The binder covered an exposed β-strand of a DUF4825 domain-containing protein, along with a neighbouring helix and nearby loops. All structures and changes in binding described here were predicted by computation, and none was observed in an experiment.

The target sequence was: MKKWMYILLLLTVVLSACSSQATEKESDIKGIEDMSLKQLSKHKNSYIGDNGAIGAILSDLPGNVIREYEIVDEKALKVTYGVKENTTYTEEQFDAFWFNEKDTIEKNYLYNALALFILIDNVQQVTLKMNSNDEPSVTFKRQQLEKMFPHSFKEYKDDTALWQKELVDGVVESKEKRQDVYNAFPMQK

The starting design, a 67-residue minibinder, was: MPREDYPDYYVVPYYDADGNLRYYYYFEFEPDEDPEEYDLDRVFPGLLRAREYNYRDGTLYYVYFRP

Predicted structure:
Amino acid sequence: MKKWMYILLLLTVVLSACSSQATEKESDIKGIEDMSLKQLSKHKNSYIGDNGAIGAILSDLPGNVIREYEIVDEKALKVTYGVKENTTYTEEQFDAFWFNEKDTIEKNYLYNALALFILIDNVQQVTLKMNSNDEPSVTFKRQQLEKMFPHSFKEYKDDTALWQKELVDGVVESKEKRQDVYNAFPMQK
Amino acid sequence: MPREDYPDYYVVPYYDADGNLRYYYYFEFEPDEDPEEYDLDRVFPGLLRAREYNYRDGTLYYVYFRP
Repeated sequence: MKKWMYILLLLTVVLSACSSQATEKESDIKGIEDMSLKQLSKHKNSYIGDNGAIGAILSDLPGNVIREYEIVDEKALKVTYGVKENTTYTEEQFDAFWFNEKDTIEKNYLYNALALFILIDNVQQVTLKMNSNDEPSVTFKRQQLEKMFPHSFKEYKDDTALWQKELVDGVVESKEKRQDVYNAFPMQK
Repeated sequence: MPREDYPDYYVVPYYDADGNLRYYYYFEFEPDEDPEEYDLDRVFPGLLRAREYNYRDGTLYYVYFRP
């Protein structure tokens, strides 16, 4: 029989956190150029059953302003990017990152989906979307996406140089190769 | 602090990858409940929300935590 811990401690922490966050806006939203696959790979061998791990991964990925995520049937992960009130980032900072250039959404959605499949062993489907219904979303399926590349996600998990060269440089940052992926997995509105 | 409007919930401690003590705040919803009626985001400002849904029994969890 497990005892519930009372929420009283959270209320005190929330008040202190709100005060602290009002004074600690120190950095821009992380971009692909800020990534270290060596550091991201510390999250490898994660599983959908571990919310702490998923949250940490999402916080370390580009465009790390997460409204929420949803897990469906312990196999599908749906990530919604957006601002929550009283958080680190404003709507203006979010828009400046995500809606700055034509390719920003395509590059970051694909980068993040690849990282999620590589780092989280049992995720079979990843959906990336904005909090606004006016913005595109995309759904990737593990097996179909993996078959588009010369190596498996397990191989990329164990070789960050290969992950960087073949996936980040070779697909995410290549307009042609990125479009091949989105032809197979069209964005939806 | 009473949560009479809220469904059953519980707090689960865990350690993050850096060894910091953290807490999950779980809210469990029956299939016929609408979790959005409770405005839980206002109770936990600044925490990440995860929703966990199981199609087999229709159970939905909201989990709030600091990543």

The binder's third strand paired with the target strand through backbone hydrogen bonds from binder R49, R51 and Y53 to target Y69, I71 and D73. Its other strands met the target helix at N51, G52 and G55, and further contacts reached the target's hydrophobic N-terminal segment. Each mutant was made from, and compared with, the best design so far, called the parent sequence. All edits were in the binder.

L48Y ranked far lower than the parent sequence. In the third strand, L48 had rested against target I66 and Y69, whereas the tyrosine mutant could not be placed reliably on the target. A larger, rigid ring with a polar hydroxyl may have fitted this hydrophobic site poorly.

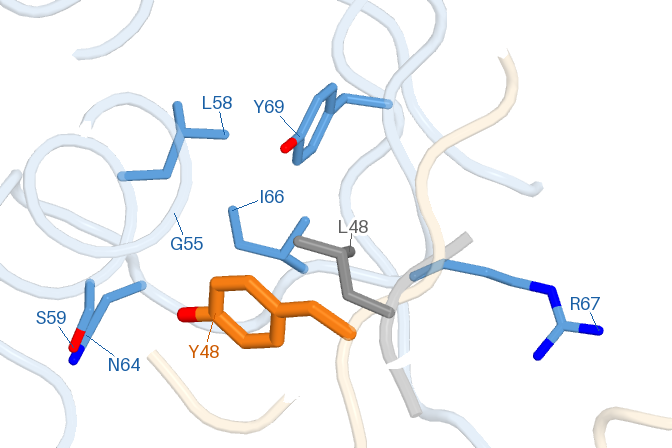
L48Y is shown near target I66 and Y69, with the old side chain in gray, the new one in orange and target residues in blue. Throughout, dashed lines are the polar contacts of just the one model drawn; a bond that most other predictions lack is treated as absent in the text.

P13L greatly reduced predicted binding. P13, in the first strand, had made no sustained contact with the target, yet the mutant's bound position was uncertain. The contacts did not explain this, although proline's restricted backbone may have helped shape the binder.

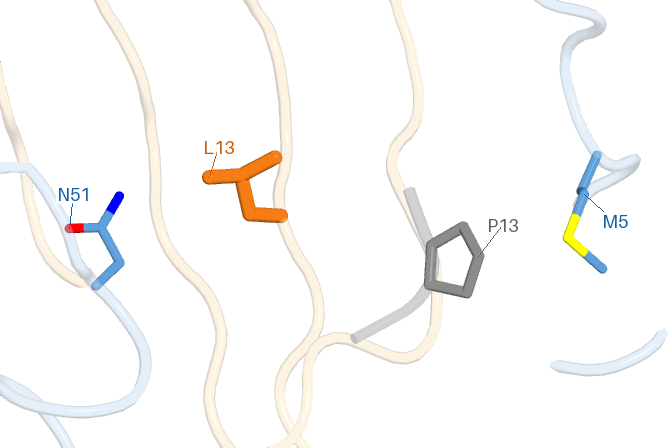
P13L is overlaid on the parent pose near target M5 and N51.

With L48F, the modelled interface deteriorated sharply. Phenylalanine kept leucine's contacts with target I66 and Y69 and also reached G55, but farther along the strand, binder Y53 lost its backbone hydrogen bond to target D73. Together with L48Y, this suggested that an aromatic ring here, with or without a hydroxyl, was too bulky for the strands to pair well.

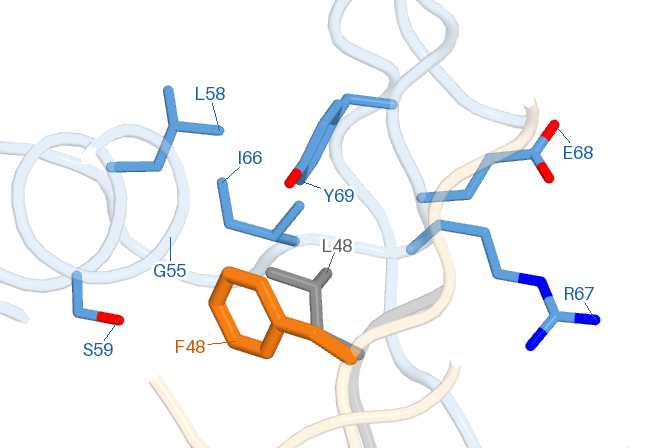
L48F is shown among target G55, I66 and Y69.

The A50Y mutant was predicted to bind far worse. The methyl group of A50, in the third strand, had lain against target Y69, and with tyrosine no dependable binding arrangement emerged. There was probably too little room beside the target's ring for so large a side chain.

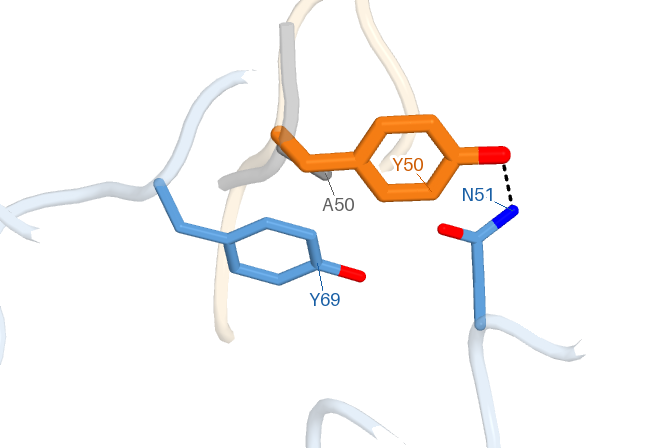
A50Y appears beside target N51 and Y69.

R51L ranked far below the parent sequence. Besides pairing through its backbone, binder R51 had lain against target E68 and E70 and formed salt bridges with them. The mutant had no well-defined placement, plausibly in part because a branched, uncharged leucine could not complement these acidic residues.

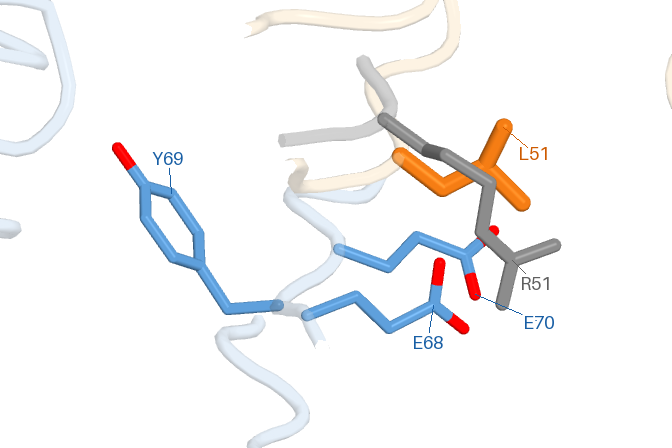
R51L is superimposed on the parent pose opposite target E68, Y69 and E70.

Predicted binding was also greatly reduced by M1V. The binder's N-terminal methionine had no persistent partner on the target, but the modelled complex became unreliable with valine in its place. No contact accounted for the result.

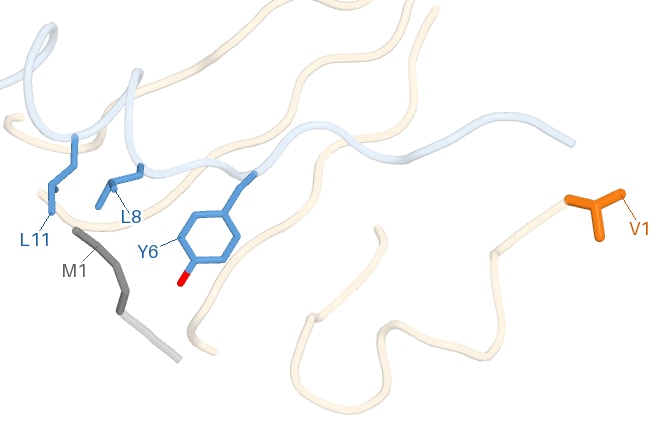
M1V is laid onto the parent pose near target Y6, L8 and L11.

Y9R caused a large deterioration in the modelled interface. Binder Y9, in a loop, had leaned on target I7, whereas arginine found no lasting contact. The binder shifted, so that its Y14 no longer packed against target G52, nor its E52 against target I71. A charged side chain may have been a poor match for the hydrophobic segment around I7.

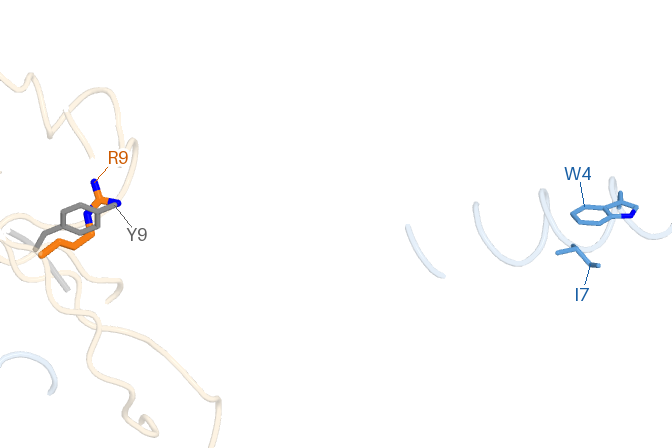
Y9R is shown with target W4 and I7.

L47W ranked lower than the parent sequence. This loop position hydrogen-bonded to target K84 through its backbone with either side chain, and the indole added no packing against the target. Binder Y24 even gained a hydrogen bond to target D50, so the contacts left the decline unexplained.

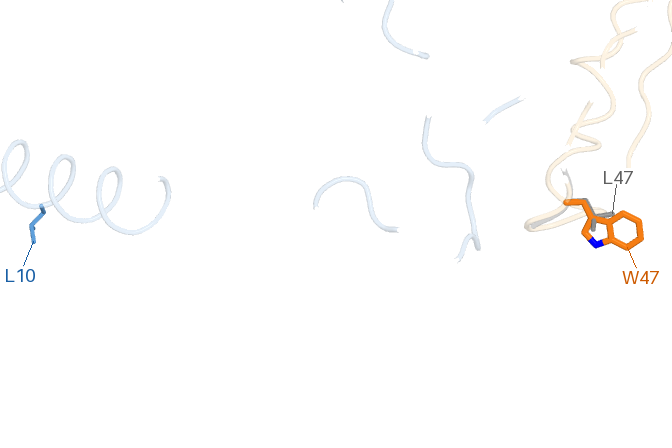
L47W is drawn with target L10.

N54H was predicted to bind much worse. At the end of the third strand, N54 had only grazed target D73, yet the histidine mutant could not be positioned with confidence. Asparagine may have suited the backbone shape or the limited space where the strand entered a loop.

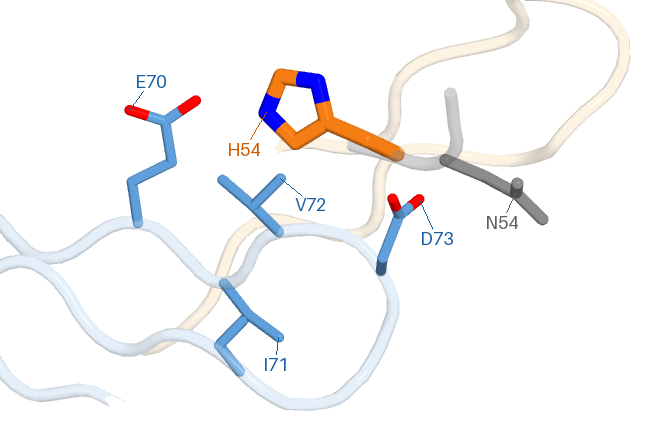
N54H is overlaid on the parent pose alongside target E70, I71, V72 and D73.

R51M reduced predicted binding. Methionine preserved the packing against target E68 and E70 and the backbone bonds to Y69 and I71, but could not form the salt bridges. Packing was also lost between binder Y14 and target G52, and between binder D41 and target K84. Since both neutral replacements ranked below arginine, its positive charge appeared to matter, while methionine's flexible chain may have been easier to accommodate than leucine.

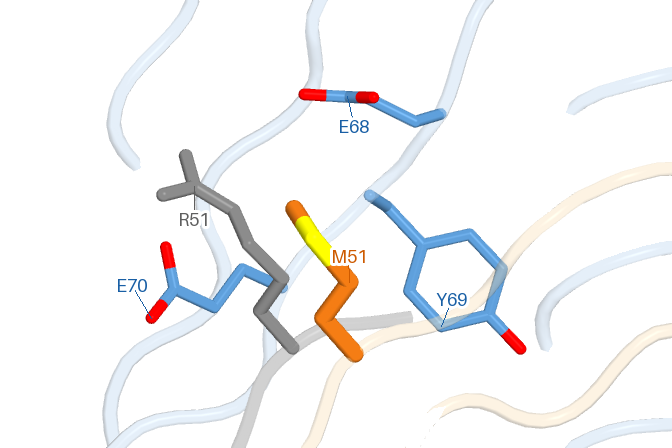
R51M is shown across from target E68, Y69 and E70.

The modelled interface deteriorated greatly with F44V. From a binder loop, F44 had touched target L10, and the mutant lacked a convincing bound position. The smaller valine may have weakened hydrophobic packing, either against the target or within the binder.

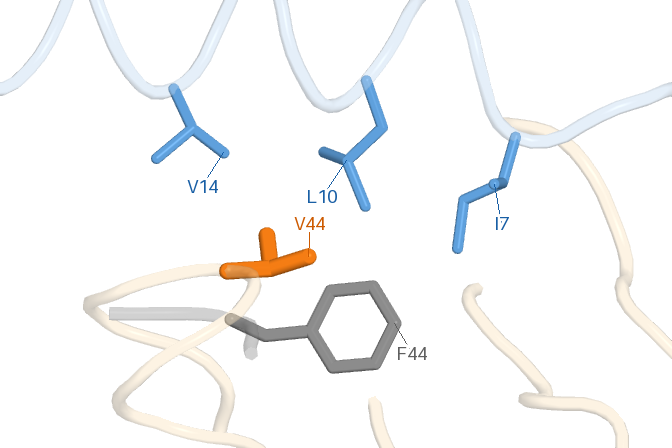
F44V is placed on the parent pose near target I7, L10 and V14.

Y64Q ranked much lower. Y64, in the fourth strand, had made only marginal contact with target K84, but glutamine left the binder's placement in doubt. So slight a contact hardly explained the loss, and the ring may instead have supported the binder's own fold.

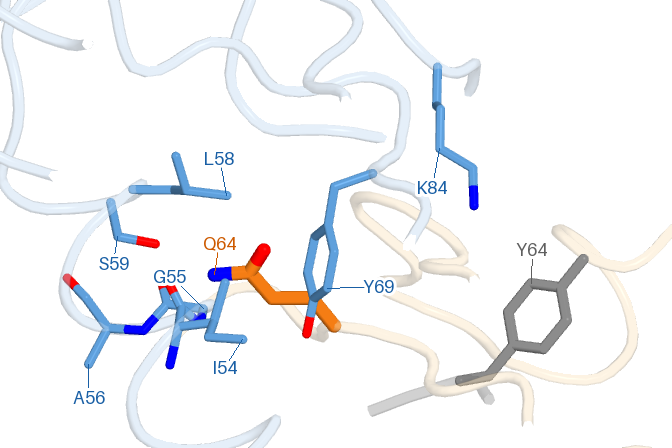
Y64Q is superimposed on the parent pose with target G55, S59, Y69 and K84.

P67V strongly reduced predicted binding. The binder's C-terminal proline had sat against G55 in the target helix, and no reliable complex was obtained with valine. Proline's compact ring may have fitted better over the shallow surface left by glycine.

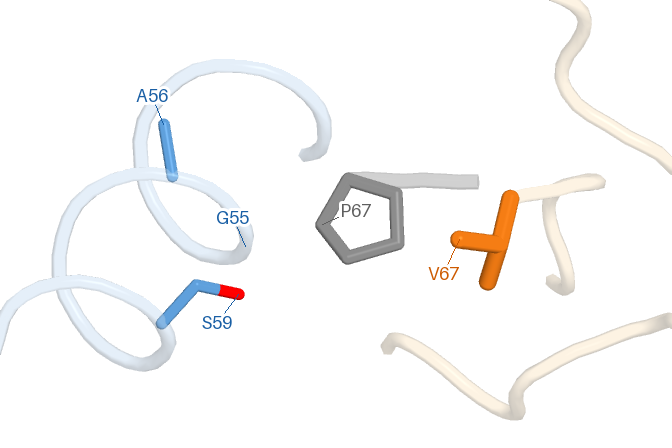
P67V is laid onto the parent pose beside target G55, A56 and S59.

R66K improved predicted binding, and this mutant became the parent sequence. Near the binder's C-terminus, R66 had brushed target A17 and Q21, whereas lysine made no regular contact. The edit kept the positive charge on a smaller end group, but no new interaction explained the gain.

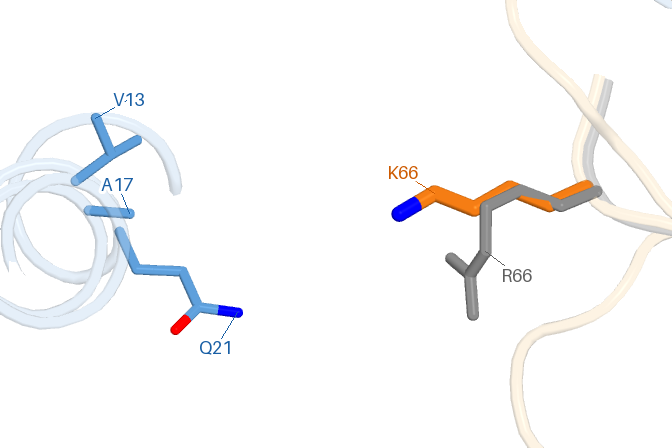
R66K is shown with target V13, A17 and Q21.

Y55Q ranked higher than the parent sequence containing R66K, and both edits were carried forward. In that parent, Y55, in the loop after the third strand, had only packed against target D73. Glutamine kept this contact, restored the packing against V72 and the backbone hydrogen bond to D73 present in the starting design, and added a side-chain hydrogen bond to D73. Its flexible amide probably suited this acidic loop residue better than the tyrosine ring had.

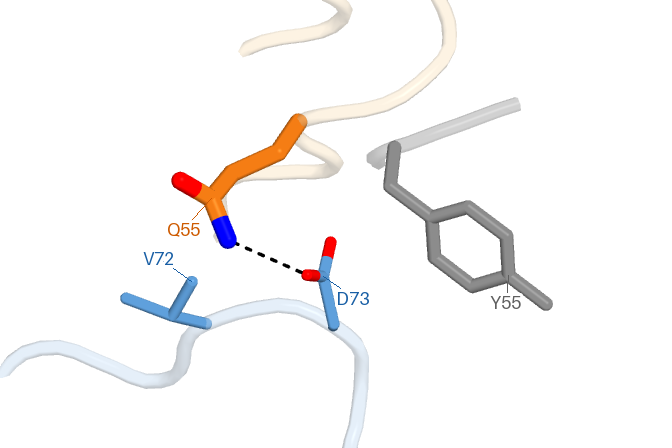
Y55Q is shown beside target V72 and D73, with the earlier binder laid onto the new pose.

N54R was predicted to bind far worse than the R66K+Y55Q parent sequence. Binder N54 had lightly touched target D73, and although arginine could in principle pair with that aspartate, the mutant had no trustworthy placement. As with N54H, a larger residue may have disturbed the end of the strand.

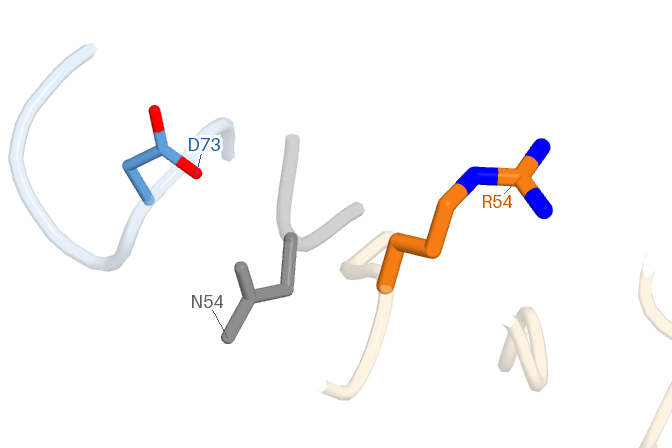
N54R is overlaid on the parent pose next to target D73.

The best design overall was R66K+Y55Q, which ranked far higher than the starting design and had a confidently predicted interface.

Its sequence was: MPREDYPDYYVVPYYDADGNLRYYYYFEFEPDEDPEEYDLDRVFPGLLRAREYNQRDGTLYYVYFKP

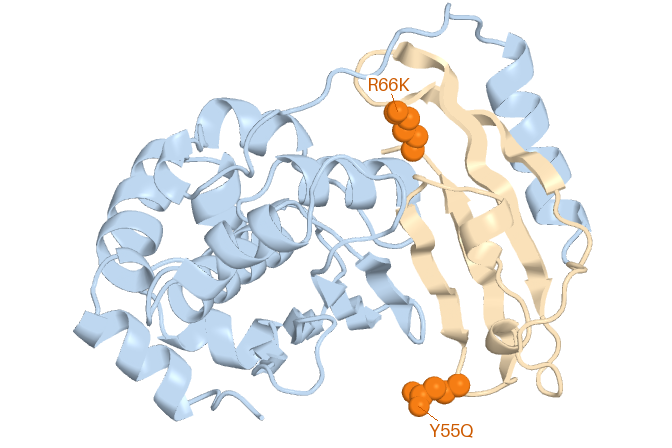
The whole final complex is shown with the target in pale blue, the binder in pale orange and the side chains changed by R66K+Y55Q as orange spheres.

Taken together, the predictions favoured a binder strand paired with the backbone of target Y69, I71 and D73, with side chains matched to each stretch. These were an aliphatic L48 against target I66 and Y69, a small A50 against Y69, a positive R51 bridging E68 and E70, and a hydrogen-bonding Q55 at D73. Binder P67 covered target G55, while lysine was preferred to arginine at binder position 66 without an evident interfacial reason.

Other binder positions contributed contacts but were never varied. R49 formed a salt bridge with target E68, as did D41 with target R67 and K84. E52 hydrogen-bonded to target N51, and the aromatic Y14, Y24 and F65 lay over the target helix. Contacts with the target's N-terminal segment were absent from the final interface, so their importance remained uncertain.

The predictions disfavoured aromatic rings at binder positions 48 and 50, neutral replacements for R51, larger residues at 47 and 54, and the tested replacements for the aromatics at 9, 44 and 64. They also favoured keeping M1, P13 and P67, so having little or no contact with the target did not make a position safe to edit.